# Fitting a nanobody to a helix and strand surface of a thioesterase

The binding site on this thioesterase from Microbacteriaceae posed a problem of mixed chemistry. Aromatic and aliphatic side chains from helices and strands lay beside arginines and aspartates, so a binder had to cover nonpolar surface while giving the nearby charges suitable partners. The binder was a nanobody (VHH) of 116 residues. None of the designs was ever made or assayed, and all structures and binding effects described here were computed.

Target sequence: MNNGAYLANLDHARQELVVRTGLWKRMRDAGMYPVVGAQTIAYRKSLKLGQRYVIESRFLGLDDRAAYLEQRFVVDGEVFARAYVQGRFLYDRGGTVPMDELSRVSGMDPATHPIPAWLHDWAAQIRLPGTRTPTPSTWD

Starting nanobody: EVQLVESGGGLVQAGGSLGLSCSASGLTVSDYVMGWYRQAPGKQREFVARIYFDGHTTYADTVKGRFTISRDNAKNTVYLQMNSLKPEDTAVYYCSSFLPFGPVYWGQGTLVTVSS

Folding the sequences together gives this model.
Amino acid sequence: MNNGAYLANLDHARQELVVRTGLWKRMRDAGMYPVVGAQTIAYRKSLKLGQRYVIESRFLGLDDRAAYLEQRFVVDGEVFARAYVQGRFLYDRGGTVPMDELSRVSGMDPATHPIPAWLHDWAAQIRLPGTRTPTPSTWD
Amino acid sequence: EVQLVESGGGLVQAGGSLGLSCSASGLTVSDYVMGWYRQAPGKQREFVARIYFDGHTTYADTVKGRFTISRDNAKNTVYLQMNSLKPEDTAVYYCSSFLPFGPVYWGQGTLVTVSS
Repeated sequence: MNNGAYLANLDHARQELVVRTGLWKRMRDAGMYPVVGAQTIAYRKSLKLGQRYVIESRFLGLDDRAAYLEQRFVVDGEVFARAYVQGRFLYDRGGTVPMDELSRVSGMDPATHPIPAWLHDWAAQIRLPGTRTPTPSTWD
Repeated sequence: EVQLVESGGGLVQAGGSLGLSCSASGLTVSDYVMGWYRQAPGKQREFVARIYFDGHTTYADTVKGRFTISRDNAKNTVYLQMNSLKPEDTAVYYCSSFLPFGPVYWGQGTLVTVSS
């Protein structure tokens, strides 16, 4: 499986998760939708053509800006790849959803649903400036 | 690779109608949240209409009752029927797709000009 196929399958698995948990209906009714802000994936073993696998997905928690999910490609109970996904929330009408509204809709709260410290560090290190800030491409 | 290609834009008189199409490849439109956005020159892109994978639809207040989003799953295509057009509907119209907690894909846009 090529890298693009892994990410596409993870996208569909996240849809299944938000539908199954009821989060999708709550977000839709509140006029908001979640998007990927960033993601990481680690490959342990290659998936072969025709190999049967399951994608396991779960909400990890929130920081002050985003929600985080963990996803795993599993074959016979063994992890073949693992991903972490940062999700941000936008209003249909435009603009970023504030954390207090997100907590109300999701039923999760940064204080009671913290993320691992390394995810805080990762999110800080990979953050890009907002689109209104010039970000020229340079190599350091 | 996901590709969204809009068509059907053009010049139309105020009060007229125009139908837009969004042909998708690399995704199945019935599995995605599909939408239309528009951007007038010098303005921020704004939401127009959305159709969800369960068939539910939502509209911006400024177009409600005049615009209809629909899809044809056999043709893998999403439509925007625009009626009772006004000069303020003049914009580049973009097709969009996303999954919850997924990337947002955009088409290149189609220009709609509504003359008074």

Residues are numbered sequentially along each chain, without an antibody numbering scheme. Each step introduced substitutions into the incumbent, the best design up to that point, and was judged against it.

In the starting model, the binder's CDR3 loop lay against the target helix carrying D11, H12, R14, Q15 and V18. Binder F101 reached among target R14, V18, P34, F59, L69, G87 and F89, while its backbone hydrogen-bonded to R14 and P34. CDR2 covered target W24 and formed two salt bridges, from binder R50 to target D92 and from binder D54 to target R28.

## CDR3 against the target helix

Step 1 introduced L99Y/G102S, and predicted binding was weaker. Binder L99 had rested on target D11, H12 and Q15, while G102 had only grazed D11, R14, P34, V35 and V36. Both substitutions added volume near the helix, and the variant could not be placed reliably on the target. Its contacts were therefore unknown, and neither change could be singled out.

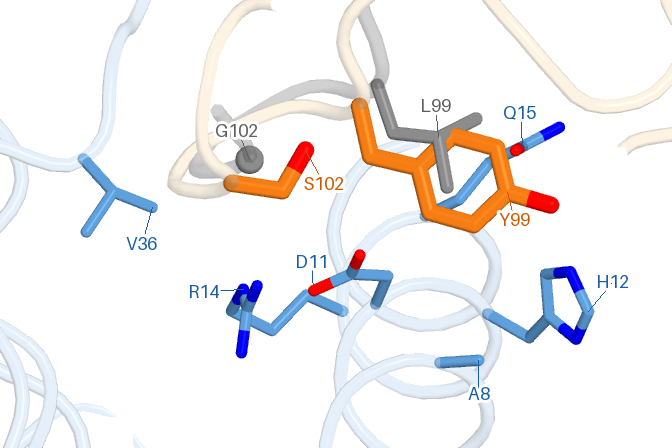
L99Y/G102S near target D11, H12, R14 and Q15, with old side chains in gray, new ones in orange and target residues in blue. Throughout, dashed lines are the polar contacts of just the one model drawn; the text follows the consensus of the predictions, so the two can differ.

With L99Y alone, in step 2, the design ranked far worse. No dependable binding mode emerged. Tyrosine might seem a natural partner for the polar target residues D11, H12 and Q15, but its long, rigid ring probably fitted their surface less well than leucine did.

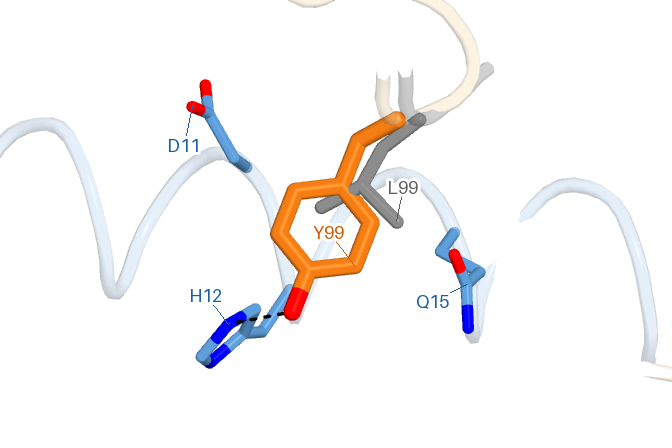
L99Y beside target D11, H12 and Q15.

Step 3 tried G102F, which was expected to be a much weaker binder. The glycine had sat close to both the target helix and the strand bearing V35 and V36, and the variant's position was uncertain. Light contact from a glycine need not imply empty space: a phenyl ring may have crowded the gap or disturbed the loop's backbone.

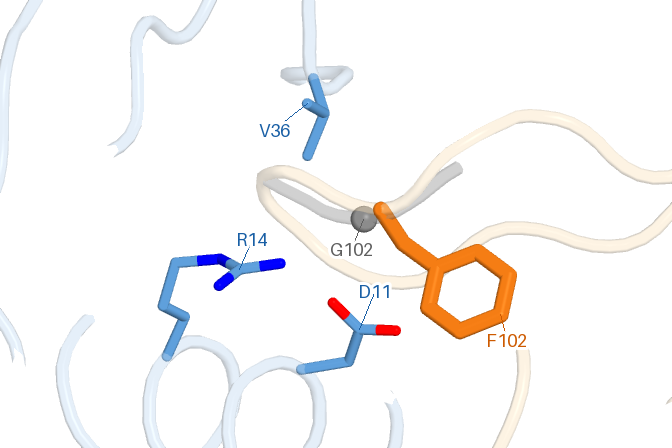
G102F with target D11, R14 and V36.

F98L/P103N followed in step 4, and the modelled interface deteriorated. Binder F98 had lain against target W24 and Y33, and P103 had brushed target D11. The pair removed both an aromatic face and a backbone constraint, either of which could explain why no convincing complex was found. The starting design remained the incumbent.

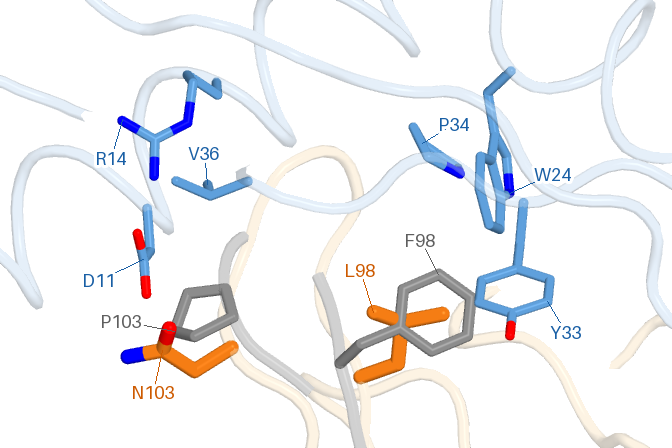
F98L/P103N with target D11, W24, Y33 and P34.

## The tip of CDR3 and its surroundings

Step 5 made the single substitution P100F, and predicted binding was stronger. The proline had touched target Q15, V18, W24 and P34. Phenylalanine kept the packing on V18, W24 and P34, extended it to M27, and formed a backbone hydrogen bond to Q15. Nearby, binder D54 came against target W24 as binder F98 lost contact with it.

The larger ring plausibly covered this nonpolar patch more fully, and replacing proline also freed a backbone NH. P100F was carried forward in the new incumbent.

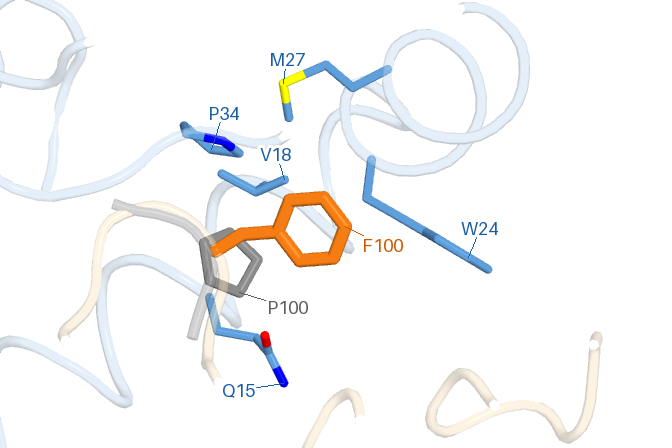
P100F among target Q15, V18, W24, M27 and P34.

In step 6, G102S was added to that incumbent by itself, and the design ranked far worse. The light contacts of the glycine gave way to a complex too uncertain to interpret. Serine is small, but glycine permits backbone angles that other residues disfavor, so the loop as it then stood may have been unable to accommodate it.

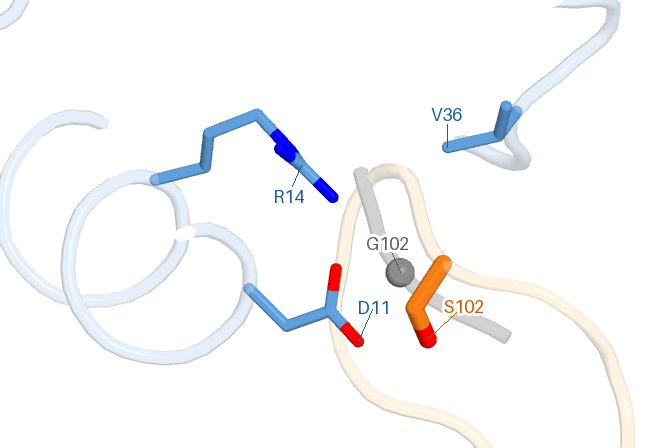
G102S near target D11, R14 and V36.

Step 7 returned to L99Y/G102S, now alongside F100, and predicted binding was much weaker. The leucine's packing on target D11, H12 and Q15 had no reliably modelled replacement. Having phenylalanine at binder position 100 had evidently not made this pair acceptable.

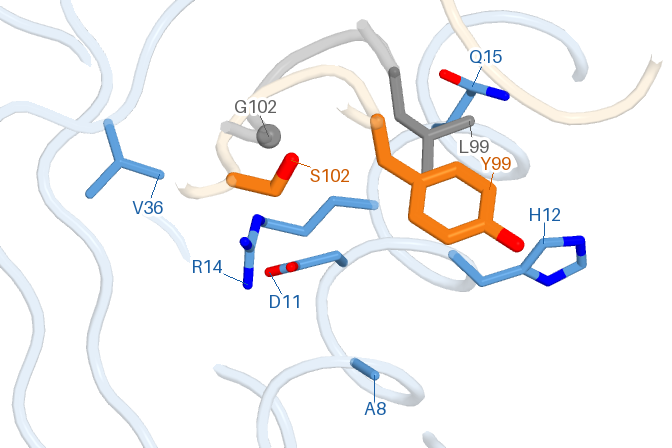
L99Y/G102S with target A8, D11, H12, R14, Q15 and V36.

The combination Y52F/G102S, in step 8, was expected to bind far more weakly. Binder Y52 in CDR2 had packed against target W24 and R28, and phenylalanine removed only its hydroxyl. The variant had no well-defined placement, but G102S had done the same alone, so the result revealed little about that hydroxyl.

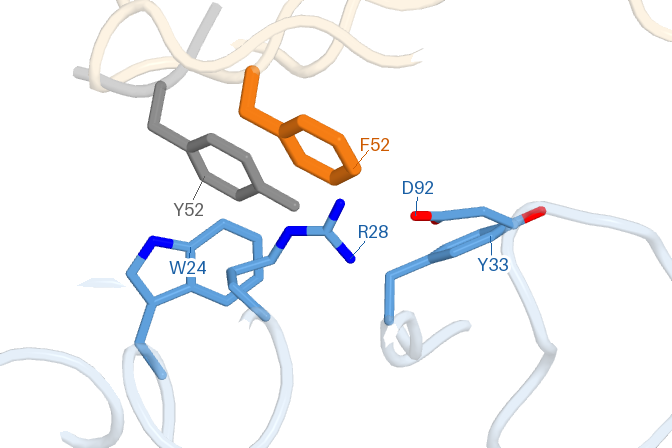
Y52F with target W24, R28, Y33 and D92.

Step 9 paired G102S/V104P, and the modelled interface improved greatly. Where glycine had made only glancing contact, binder S102 packed on target D11 and hydrogen-bonded to both D11 and R14. A hydroxyl suits such a spot because it can donate to a carboxylate and accept from an arginine. Binder V104 had grazed target Y33 and V35, whereas P104 made no consistent contact with the target.

The effects reached CDR2. Binder R50 gained a hydrogen bond to target Y33, and binder Y52 left target R28, packing on Y33 and hydrogen-bonding to D92. In CDR3, F100 lost its contact with target M27, and P103 its contact with D11.

Since serine alone had ranked far worse in the same background, its effect depended on the proline. One reasonable inference was that P104 restrained the loop in a shape that presented the serine to its partners. V104P was never tried alone, however, so the gain belonged to the pair. Both substitutions joined P100F in the incumbent.

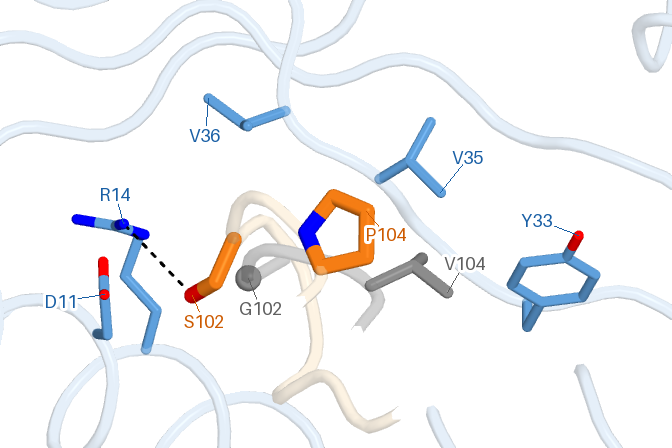
G102S/V104P with target D11, R14, Y33, V35 and V36.

Step 10 introduced F100W/S102R, and predicted binding fell sharply. Binder F100 had fitted against target Q15, V18, W24 and P34, and S102 had linked D11 and R14. Tryptophan may have overfilled the first site, while arginine brought bulk and a positive charge close to target R14. With no trustworthy model of the complex, these explanations could not be separated.

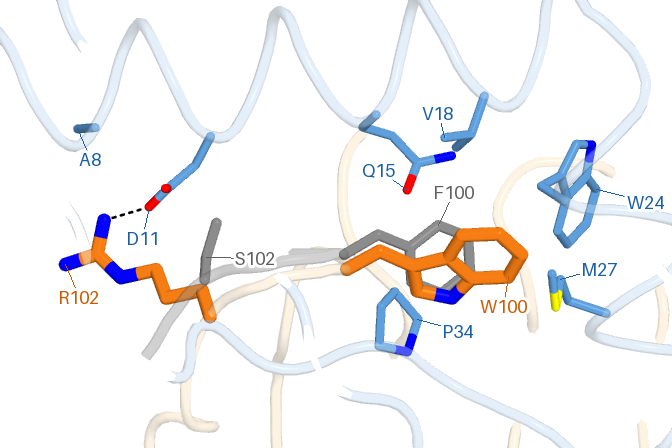
F100W/S102R with target D11, Q15, V18, W24 and P34.

## The nonpolar pocket and the flanking loops

D54E/F101L, the substitutions of step 11, ranked far worse. Binder E54 retained the salt bridge to target R28 but lost the packing and hydrogen bond that D54 had by then made with W24. Binder L101 kept the backbone hydrogen bond to target R14 and touched P34, V85 and G87. It lacked the phenylalanine's packing on R14, V18, F59, L69 and F89, as well as the backbone pairing with P34.

Elsewhere, binder D31 lost its bond to target Q15, and binder R50 and Y52 lost their hydrogen bond and packing, respectively, with target Y33. Binder V33 and F100 gained contacts with target W24 and M27. An underfilled pocket was a likely cause of the decline, although the longer acid at position 54 could have contributed.

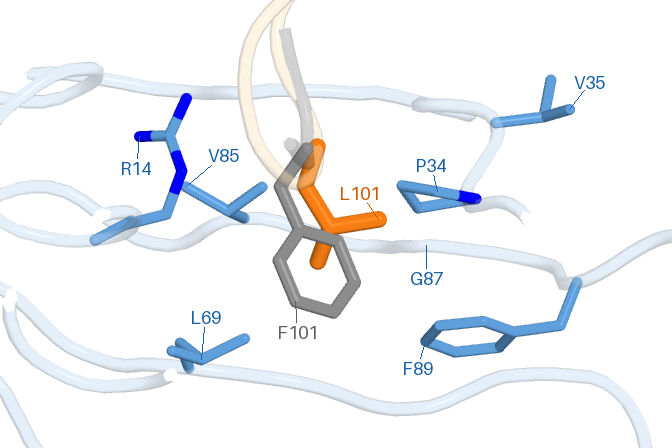
F101L among target R14, P34, L69, V85, G87 and F89.

Step 12 made F53W/F101Y, giving what was expected to be a far weaker binder. Binder F53 had lain across target Q15, V19 and W24, where an indole might have been too broad. Tyrosine at binder position 101 would have taken a hydroxyl into a largely nonpolar pocket. Both ideas remained conjecture, because the variant had no credible binding mode.

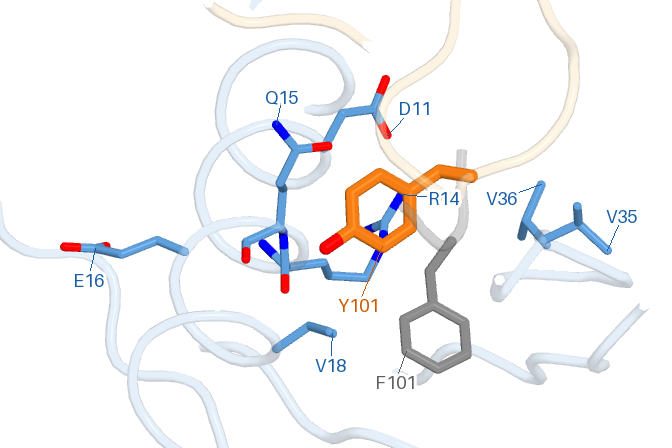
F101Y, laid onto the earlier design's pose, with target R14, Q15, V18 and V36.

With Y32R/F101L in step 13, predicted binding was much weaker. In the incumbent, Y32 of CDR1 both packed on target H12 and hydrogen-bonded to it. Arginine removed that aromatic ring, while leucine again shrank the side chain that had filled the pocket. The complex was poorly determined, and the loss could not be assigned to either change.

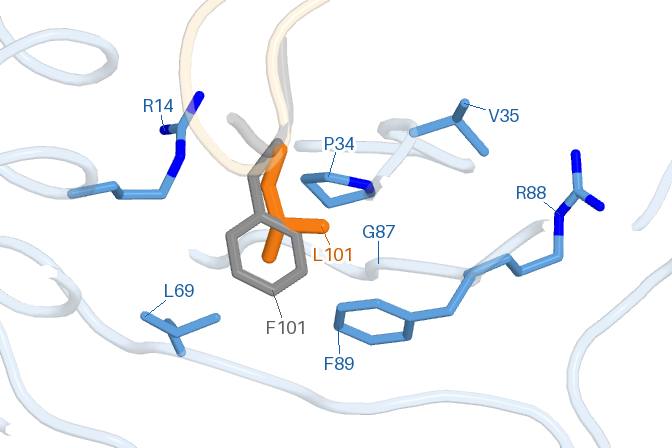
F101L with target R14, P34, L69, G87 and F89.

## The rim of the interface

Step 14 tried D31R/T58F, and predicted binding was essentially unchanged. Binder R31 kept the backbone hydrogen bond to target Q15, which plausibly explained why reversing the charge was tolerated. Binder F58 touched target D92, as threonine had, and also reached R93. That extra contact brought no evident net benefit, and the incumbent was retained.

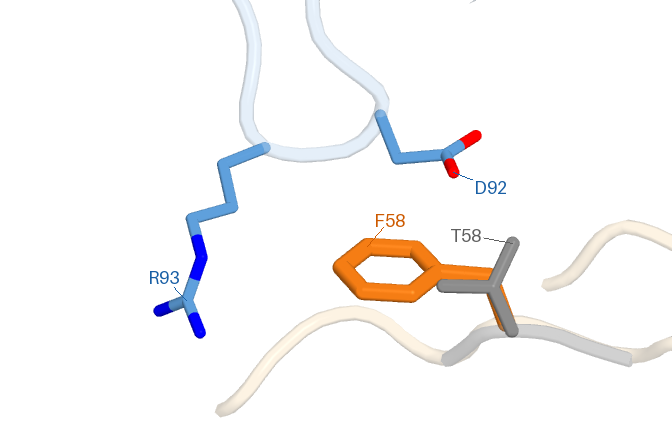
T58F beside target D92 and R93.

The single substitution F98Q, in step 15, made the modelled interface deteriorate severely. Binder F98 had packed on just one target residue in the incumbent, Y33, yet the glutamine variant could not be positioned with any certainty. The ring may have supported the shape of CDR3 as well as meeting the tyrosine, a reading compatible with the earlier F98L/P103N result.

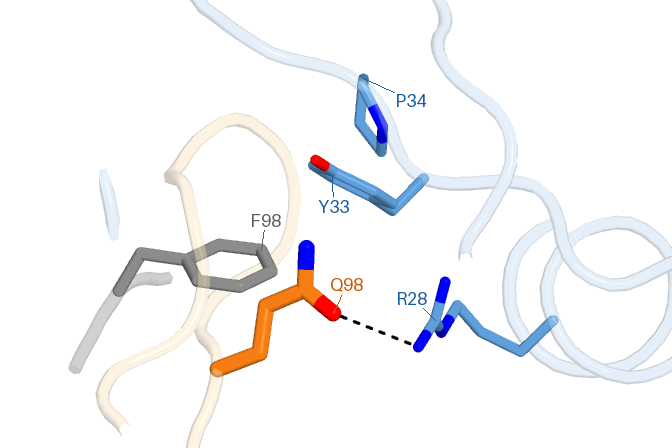
F98Q with target R28, Y33 and P34.

Step 16 introduced Y32F, and the design ranked far worse. The binder's ring still lay against target H12, but the hydrogen bond was gone. Because only a hydroxyl had been removed, the comparison suggested that this polar interaction mattered and that aromatic packing alone was insufficient.

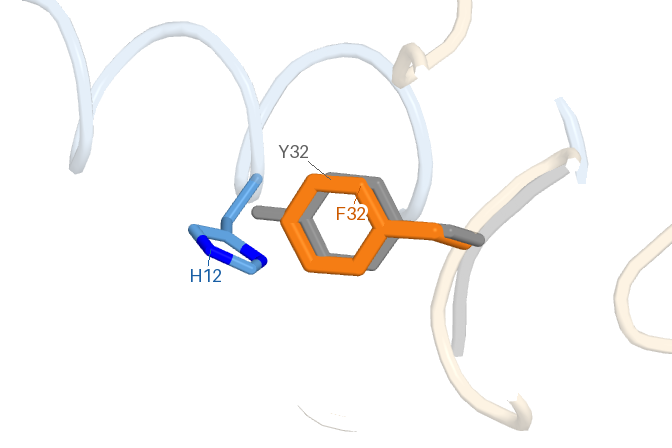
Y32F beside target H12.

For Y52D/D54G, in step 17, predicted binding was far weaker. Binder Y52 had packed on target W24 and Y33 and hydrogen-bonded to D92, whereas aspartate offered no ring and could have repelled D92. Glycine at binder position 54 removed the carboxylate that paired with target R28. No reliable complex remained from which to apportion the loss.

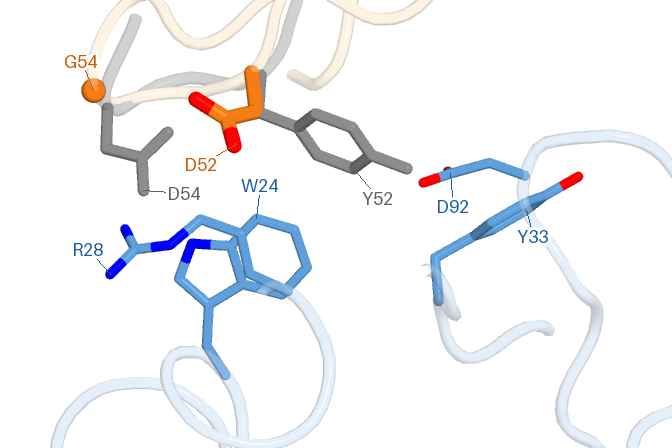
Y52D/D54G, laid onto the earlier design's pose, with target W24, R28, Y33 and D92.

## What the target favored

The best design was the incumbent from step 9, carrying P100F/G102S/V104P. It ranked far better than the starting nanobody, and its interface was predicted with confidence.

Final nanobody: EVQLVESGGGLVQAGGSLGLSCSASGLTVSDYVMGWYRQAPGKQREFVARIYFDGHTTYADTVKGRFTISRDNAKNTVYLQMNSLKPEDTAVYYCSSFLFFSPPYWGQGTLVTVSS

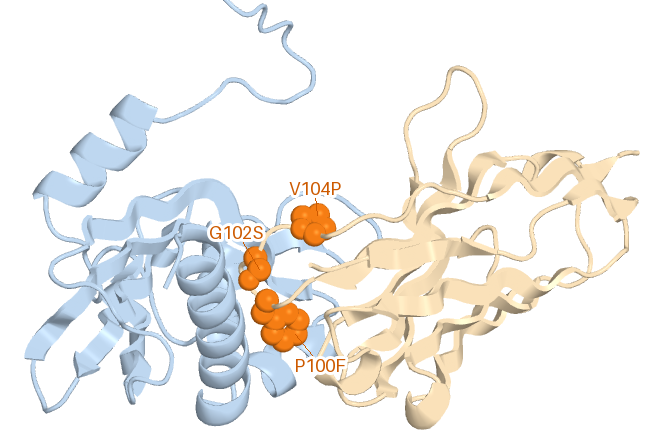
The whole final complex, with the target in pale blue, the binder in pale orange and the side chains that differed from the start as orange spheres.

The predictions favored a closely fitted, largely nonpolar CDR3. Binder F101 occupied the pocket lined by target V18, P34, F59, L69 and F89, and F100 covered the adjoining patch at W24. Leucine suited binder position 99, against the helix, and phenylalanine suited position 98, against target Y33. A small hydroxyl side chain at position 102 linked target D11 and R14, but was favored only together with proline at 104.

Around this core, the models favored tyrosine at binder position 32, with its hydroxyl available to target H12. The best design also kept aromatic residues at 52 and 53 against target W24, and R50 and D54 opposite target D92 and R28, although no single substitution tested these roles. Binder positions 31 and 58 appeared more permissive.

The changes to avoid, according to the predictions, were tyrosine at 99, bulky residues at 102, serine at 102 without the proline, glutamine at 98 and loss of the hydroxyl at 32. Tryptophan at 53 or 100, and leucine or tyrosine at 101, appeared only in pairs that ranked far worse, so the models favored keeping phenylalanine at all three positions.